Side-chain substitutions in a minibinder against Enterococcus YmcA

The starting design is a 94-residue minibinder that lays two helices and two loops against the largely helical cell fate regulator YmcA (YheA/YmcA/DUF963 family) from Enterococcus.

Target sequence: MEEQLAKEPHVAQELAALQRLLSDHPIVQEFQEIQARALQNQGLLELEEALKQAQKEIVQFEHYEKPEAKKAAEQRYASLTNEYEQHPLVVAYRQALLQADELLQYVTTEIQKKMNKAIEEDETNASKN

Starting binder: KKLKEKIIEIASKLLEEGLKIFIPENFLKSKPMIKFLNFFKKKSEEIKKKDEKEVKKIKKELIKEVKKMSKNLGLAGGFGIIFKRIFYFYISLI

Predicted structure:
């Protein structure tokens, strides 16, 4: 109990340092800035709503067996998808997202390695009894 | 096992901090998100008392709910991708 308490403050300090490193990291800050701009962009919000509506129409026309109307909805969905994919905020957001996701993958992998090592050490000590 | 319980506690703190960093604050305070987080916490605590078969079932249920929540409107799944990464990491630890 007392030995775990002495080790627990070190683990907590390492986690706090990791959190501070992540929140101050330029990749994370850029992602947060671009995300905020995208969430406030009315044109992008309208484009996302148009995409949802087109997808609903595709499903409805397939359900009611109206293949010509379904094709028209699919063409509109493809056109809207192209416009969305070319939106400058979407392009910037996806680049920032890929960098943030890669950083998260690295960080979570390192945390997993440290936790697996701690579990192995605990199991080894228990088996020596 | 006391070590495993400490690992789960650390994972919960990492989950909370990751959500604050990557997920917009107004989204985190929404009623659907609060309900999801309460459900997720409750199910995660059940894992401590279950055998391996039941733990697999609970984890599958949690993955389903994470996917369902990640389809929220965010930025066409980008927001949901980070959301899933954070939660899938937590599920992998418990």
């Amino acid at each position: 109990m007392e030995e775990q308490l002495a080790k627990e403050p070190h683990v907590a300090q390492e986690l706090a340092a990791l959190q501070r490193l992540l929140s101050d990291h330029p990749i994370v800050q850029e992602f947060q800035e671009i995300q905020a701009r995208a969430l406030q962009n009315q044109g992008l919000l309208e484009l996302e709503e148009a995409l949802k509506q087109a997808q609903k129409e595709i499903v409805q026309f397939e359900h009611y067996e109206k293949p010509e109307a379904k094709k028209a909805a699919e063409q509109r969905y493809a056109s809207l998808t192209n416009e969305y994919e070319q939106h400058p905020l979407v392009v910037a957001y996806r680049q920032a997202l890929l960098q943030a996701d890669e950083l998260l993958q690295y960080v979570t992998t390192e945390i997993q390695k440290k936790m697996n090592k701690a579990i192995e050490e605990d199991e080894t000590n228990a088996s020596k009894n | 096992k006391k070590l495993k319980e400490k690992i789960i506690e650390i994972a919960s703190k990492l989950l909370e901090e990751g959500l604050k960093i990557f997920i917009p604050e107004n989204f985190l305070k929404s009623k659907p998100m609060i309900k999801f987080l309460n459900f997720f916490k409750k199910k995660s605590e059940e894992i401590k008392k279950k055998d391996e078969k039941e733990v697999k079932k609970i984890k599958k249920e949690l993955i389903k709910e994470v996917k369902k929540m990640s389809k929220n409107l965010g930025l066409a799944g980008g927001f949901g991708i980070i959301f899933k990464r954070i939660f899938y990491f937590y599920i992998s630890l418990i």

Binder helix 1 runs along a mostly hydrophobic stretch, from target I119 and M115 past L15 to F31. Helix 5 covers target L97 through M115, while the loops carrying binder P24 and L75 meet around target L39. All structures and outcomes here reflect a computational model's picture of the interface, and none was measured in a lab.

Each mutant is built on and compared with the template, meaning the best design so far. Substitutions are always in the binder.

F22→Y/R85→K is predicted to be harmful. In the template, F22 nestles among target V28, F31 and L104, and R85 forms a salt bridge with target D101. The mutant cannot be placed reliably. A buried hydroxyl or lysine's shorter reach could be responsible, but the pair doesn't separate them.

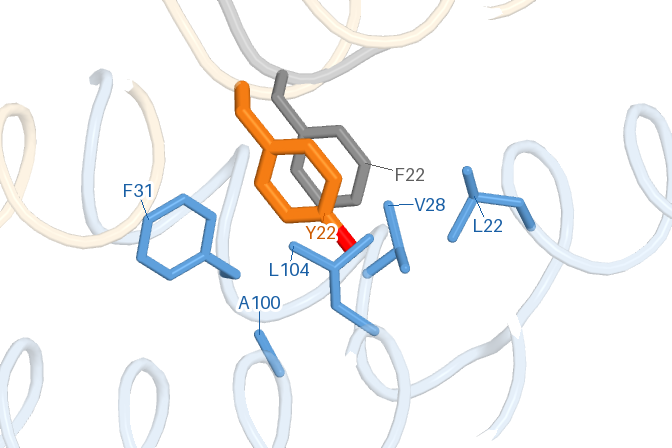
F22→Y, with the old side chain in gray, the new one in orange, and target residues including V28, F31 and L104 in blue. Each close-up shows one of several predicted models, with close polar atoms joined by dashes; the text follows the consensus of the predictions, so the two can differ.

G74→Y/I82→L is predicted to be helpful and becomes the template. Y74 reaches target K52, where glycine had no lasting contact. L82 keeps target L97 and D101 and trades L104 for F31, while binder A76 and S92 gain hydrogen bonds to target Y84 and Q112. Either substitution might improve the fit.

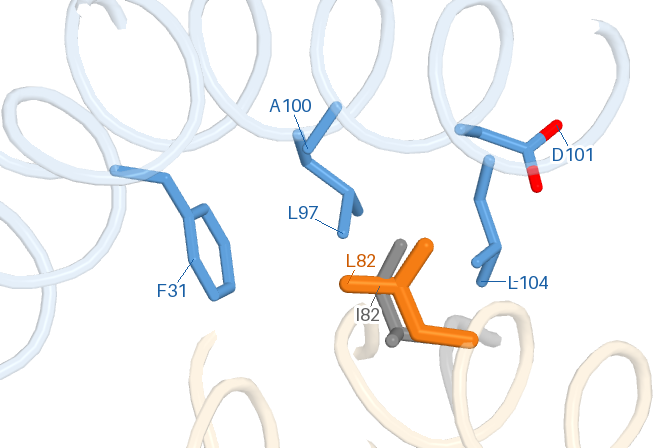
I82→L beside target F31, L97, D101 and L104.

I21→F/R85→E is predicted to be very harmful. The model no longer settles on a binding mode. I21 sat at the end of helix 1 near target Q32, but the likelier culprit is E85, which puts a negative charge where arginine paired with target D101.

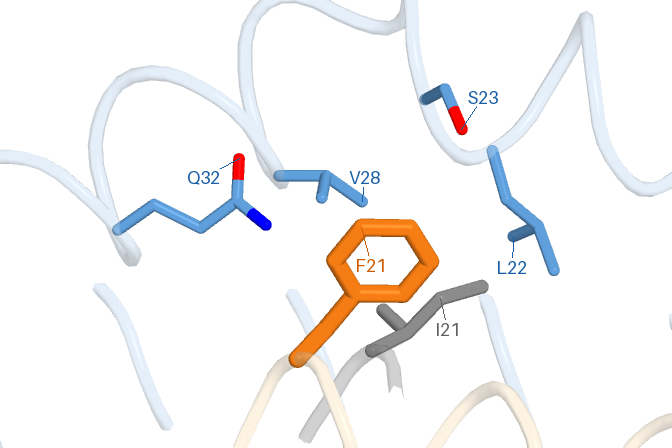
I21→F beside target L22, S23, V28 and Q32.

A76→R is predicted to be harmless, with no real gain, so the template stays. Alanine touched target Y93 and made backbone hydrogen bonds to target E48 and Y84. Arginine bonds to target Y77 instead, apparently an even trade.

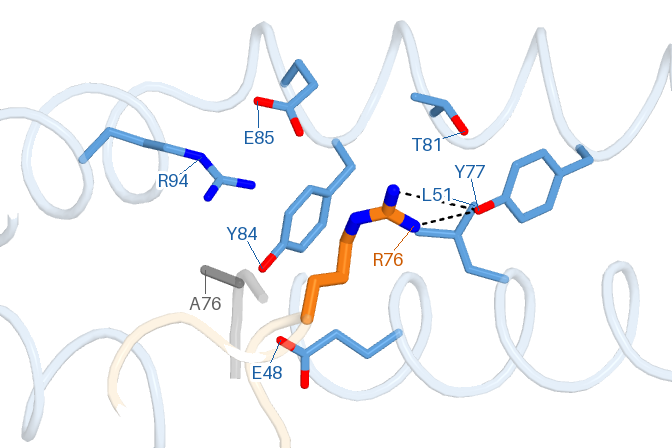
A76→R with target residues including E48, L51, Y77 and Y84.

Y74→T also comes out as harmless in the prediction and is not kept. Threonine gives up the contact with target K52 at no evident cost, which suggests that L82 mattered more in the earlier pair.

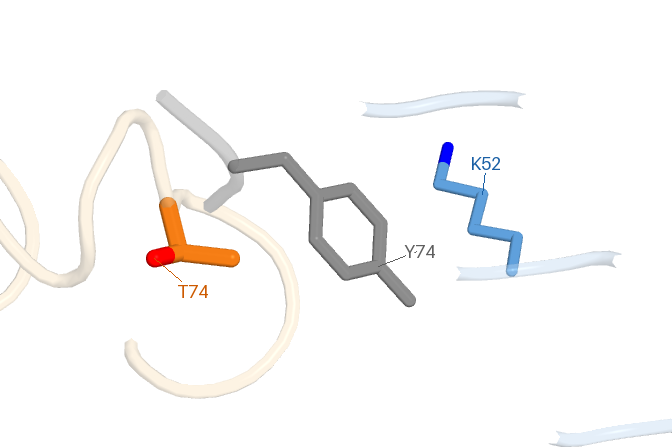
Y74→T near target K52.

L82→E/F89→M is predicted to be strongly harmful. L82 lay against target F31, L97 and D101, and F89 against target T108 and I111, whereas the mutant has no dependable placement. A carboxylate among hydrophobic residues and beside an aspartate is probably costly, though losing the aromatic ring may contribute.

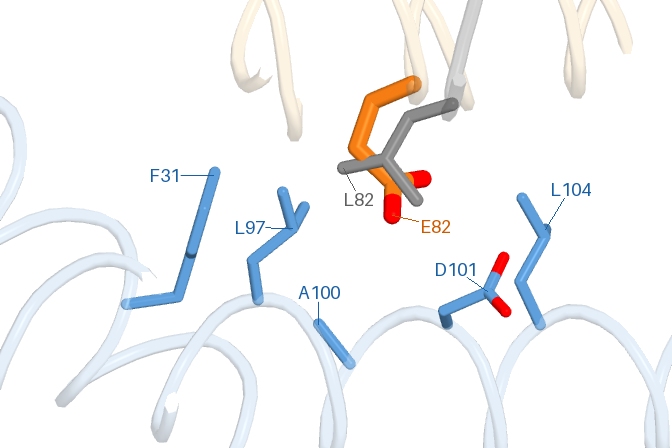
L82→E among target F31, L97, A100, D101 and L104.

For L75→G, the predicted effect is harmful. Leucine rested on target L39 and Y93. Glycine holds neither, and neighboring binder A76 loses its backbone hydrogen bond to target Y84. The leucine seems to steady the loop as well as cover hydrophobic surface.

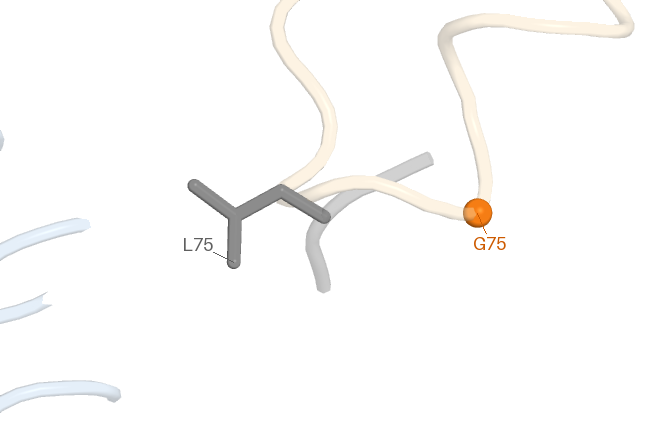
L75→G, with the old binder laid onto the new pose.

P24→L/F79→S is predicted to be very harmful. P24 leaned on target Q35 and L39, while F79 only grazed target Q35, Y93 and L97. The mutant's position is too uncertain to read contacts from. Losing proline's rigidity or phenylalanine's bulk could disturb the binder's own shape.

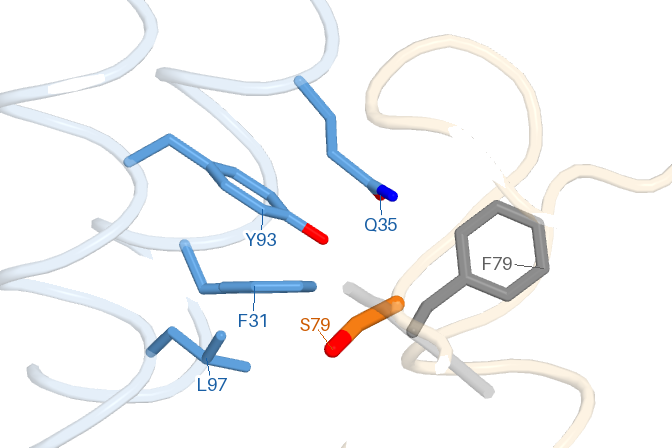
F79→S near target F31, Q35, Y93 and L97.

G78→P/F89→L is predicted to be severely harmful as well. No reliable complex emerges. G78 lies in helix 5, just brushing target Y93 and L97, and proline could distort that helix. Leucine may also cover target T108 and I111 less well than F89 did.

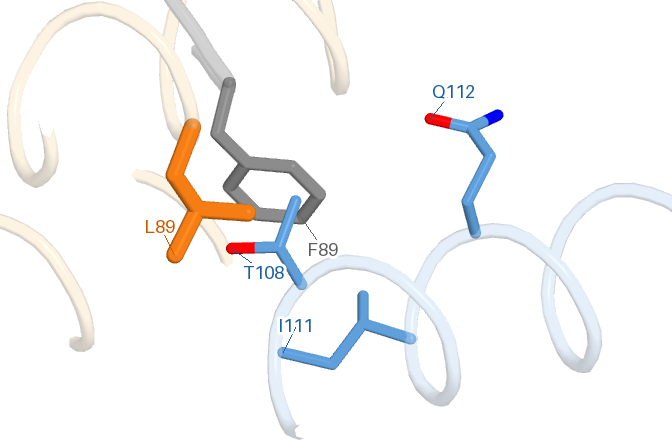
F89→L beside target T108, I111 and Q112.

With G78→I/I94→R, the prediction is again very harmful. The binder cannot be docked with any certainty. Since the terminal I94 had no persistent target contact, I suspect that isoleucine at 78 crowds target Y93 and L97, although neither substitution of G78 was tested alone.

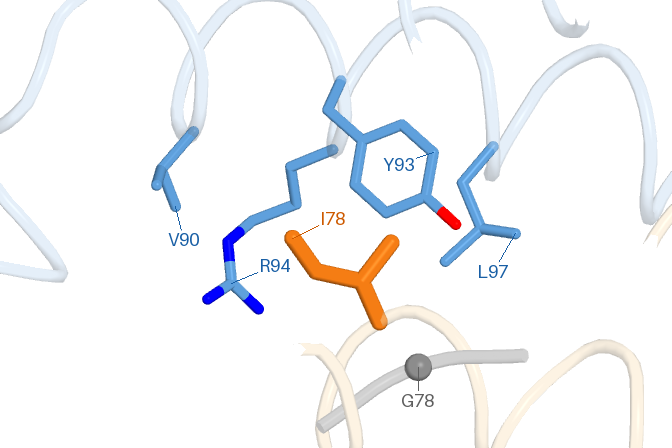
G78→I facing target V90, Y93, R94 and L97.

A76→R/F79→M is predicted to be helpful, and both substitutions join the template. R76 bonds to target Y77 as before and now also lies against target Y84, while M79 makes only glancing contact. Nearby, binder Y74 gains target A38, and binder F27 picks up target L39 as binder L75 loses it. Because R76 alone was neutral, the gain seems to need M79, perhaps because its flexibility lets the loop resettle.

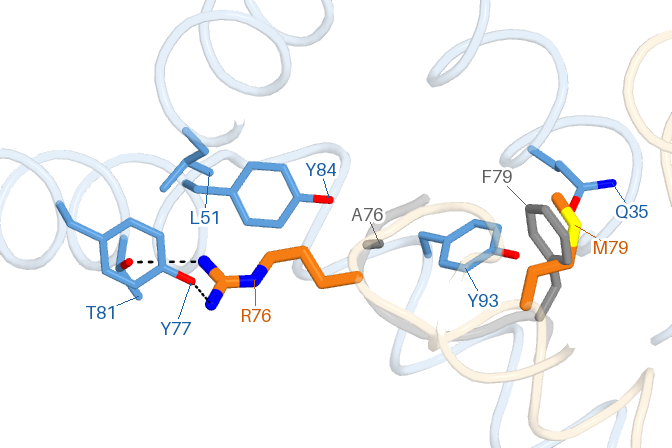
A76→R/F79→M near target Q35, Y77, Y84 and Y93, with the old binder laid onto the new pose.

E17→I is predicted to be helpful and is carried forward. In the template, glutamate simply rested against target Q19. Isoleucine keeps that contact and adds target L15, which binder I10 relinquishes, and binder R76 gains target L51. A nonpolar side chain plausibly suits this edge of the hydrophobic stretch better than a charge.

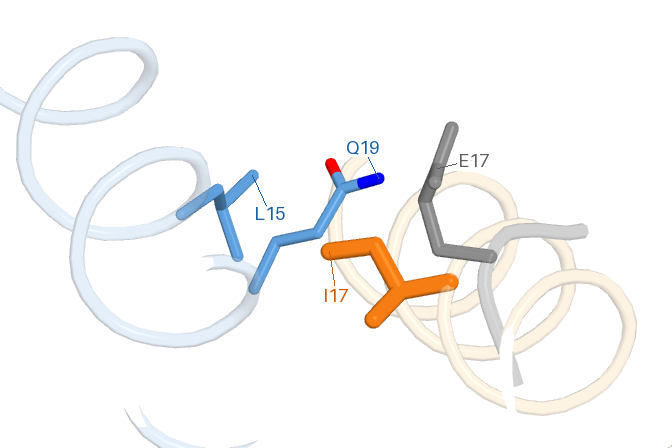
E17→I beside target L15 and Q19.

The prediction for I21→F/L82→I is harmless but no better, leaving the template unchanged. F21 spreads beyond target L22 to Q19, S23 and V28, and I82 swaps target F31 for L104. Meanwhile, binder L3 loses target I119 and D122, so gains and losses may cancel. Tolerance of F21 here also points to E85 as the problem in I21→F/R85→E.

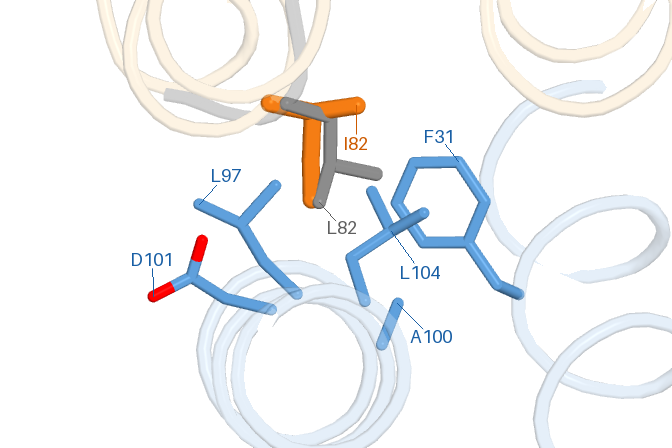
L82→I among target F31, L97, A100, D101 and L104.

I17→E/R85→P is predicted to be very harmful. E17 gives up target L15, undoing the earlier gain. P85 keeps only target L104, losing Q105 and the salt bridge to D101, and binder L14 comes off target I111. Proline probably strains helix 5 in addition to removing the charge.

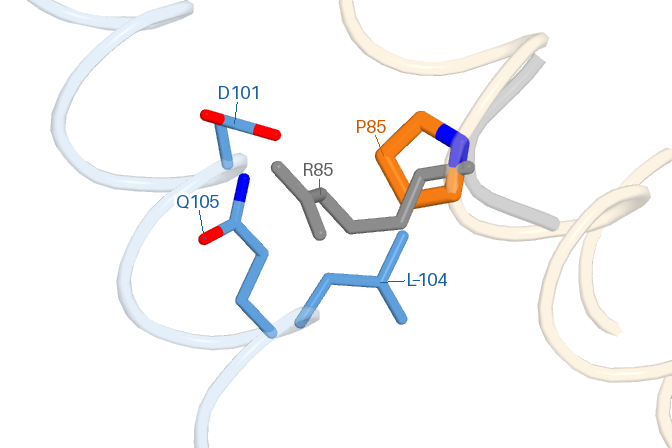
R85→P facing target D101, L104 and Q105.

I17→L/L75→Q is predicted to be harmful. L17 stays on target Q19 but shifts from target L15 to L18. L75 had lain against target L44, Y84 and Y93, with backbone hydrogen bonds to E48 and Y84, and glutamine merely skims those last two. That loss echoes L75→G and looks like the main cause, though position 17 may share the blame.

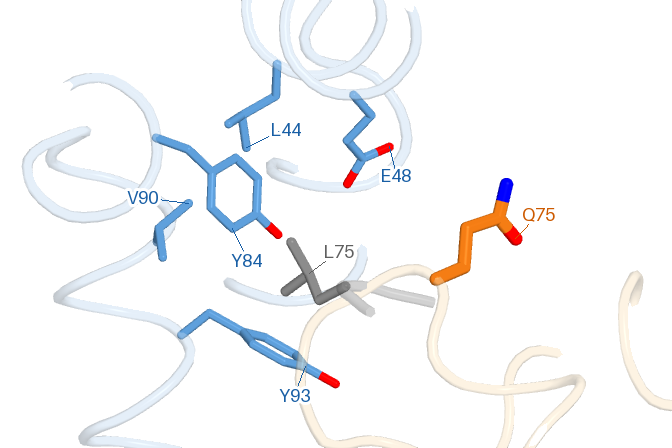
L75→Q near target L44, E48, Y84 and Y93.

G18→L is predicted to be helpful and enters the template. Glycine made no consistent contact, whereas leucine reaches target L104. Binder L75 and M79 gain contact with target L39, while binder Y74 loses its hydrogen bonds to the target backbone. Leucine likely fills a gap beside the hydrophobic patch, and it generally supports a helix better than glycine.

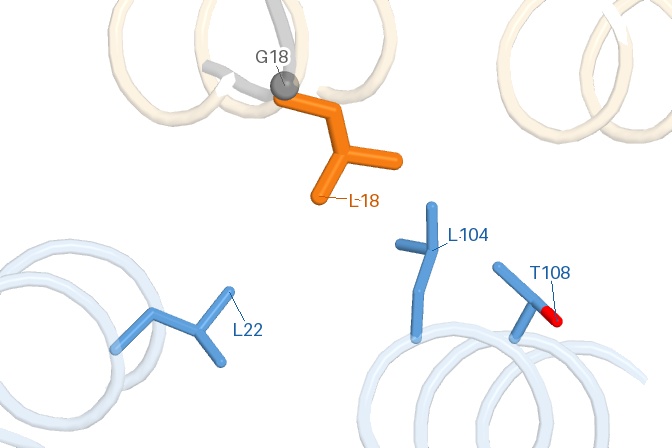
G18→L beside target L22, L104 and T108.

That mutant is the best design overall, carrying E17→I/G18→L/G74→Y/A76→R/F79→M/I82→L relative to the start. It is predicted to be far better than the starting design, and its interface is modelled with confidence.

Final binder: KKLKEKIIEIASKLLEILLKIFIPENFLKSKPMIKFLNFFKKKSEEIKKKDEKEVKKIKKELIKEVKKMSKNLYLRGGMGILFKRIFYFYISLI

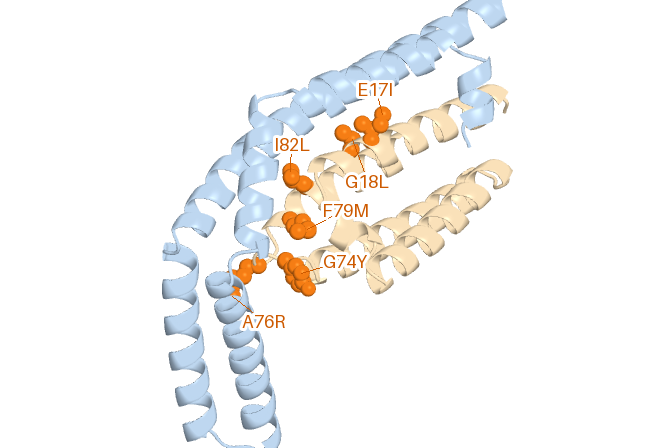
The whole final complex, with the target in pale blue, the binder in pale orange, and side chains that differ from the start as orange spheres.

For this target, the predictions favor a continuous hydrophobic face with a well-placed positive charge. On helix 1, that means isoleucine at 17 against target L15, leucine at 18 against target L104, and F22 retained by target V28 and F31. On helix 5, they favor leucine or isoleucine at 82, arginine at 85 opposite target D101, and F89 over target T108 and I111, though the evidence for these and for F22 comes from paired substitutions. In and beside the loop, they favor leucine at 75 and the combination of R76 with M79, while position 74 appears more forgiving.

The things to avoid are acidic residues facing target D101, proline in helix 5, and glycine or a polar side chain at binder position 75. With less certainty, the predictions also argue against adding bulk at binder G78, replacing P24, or putting a small polar residue at 79.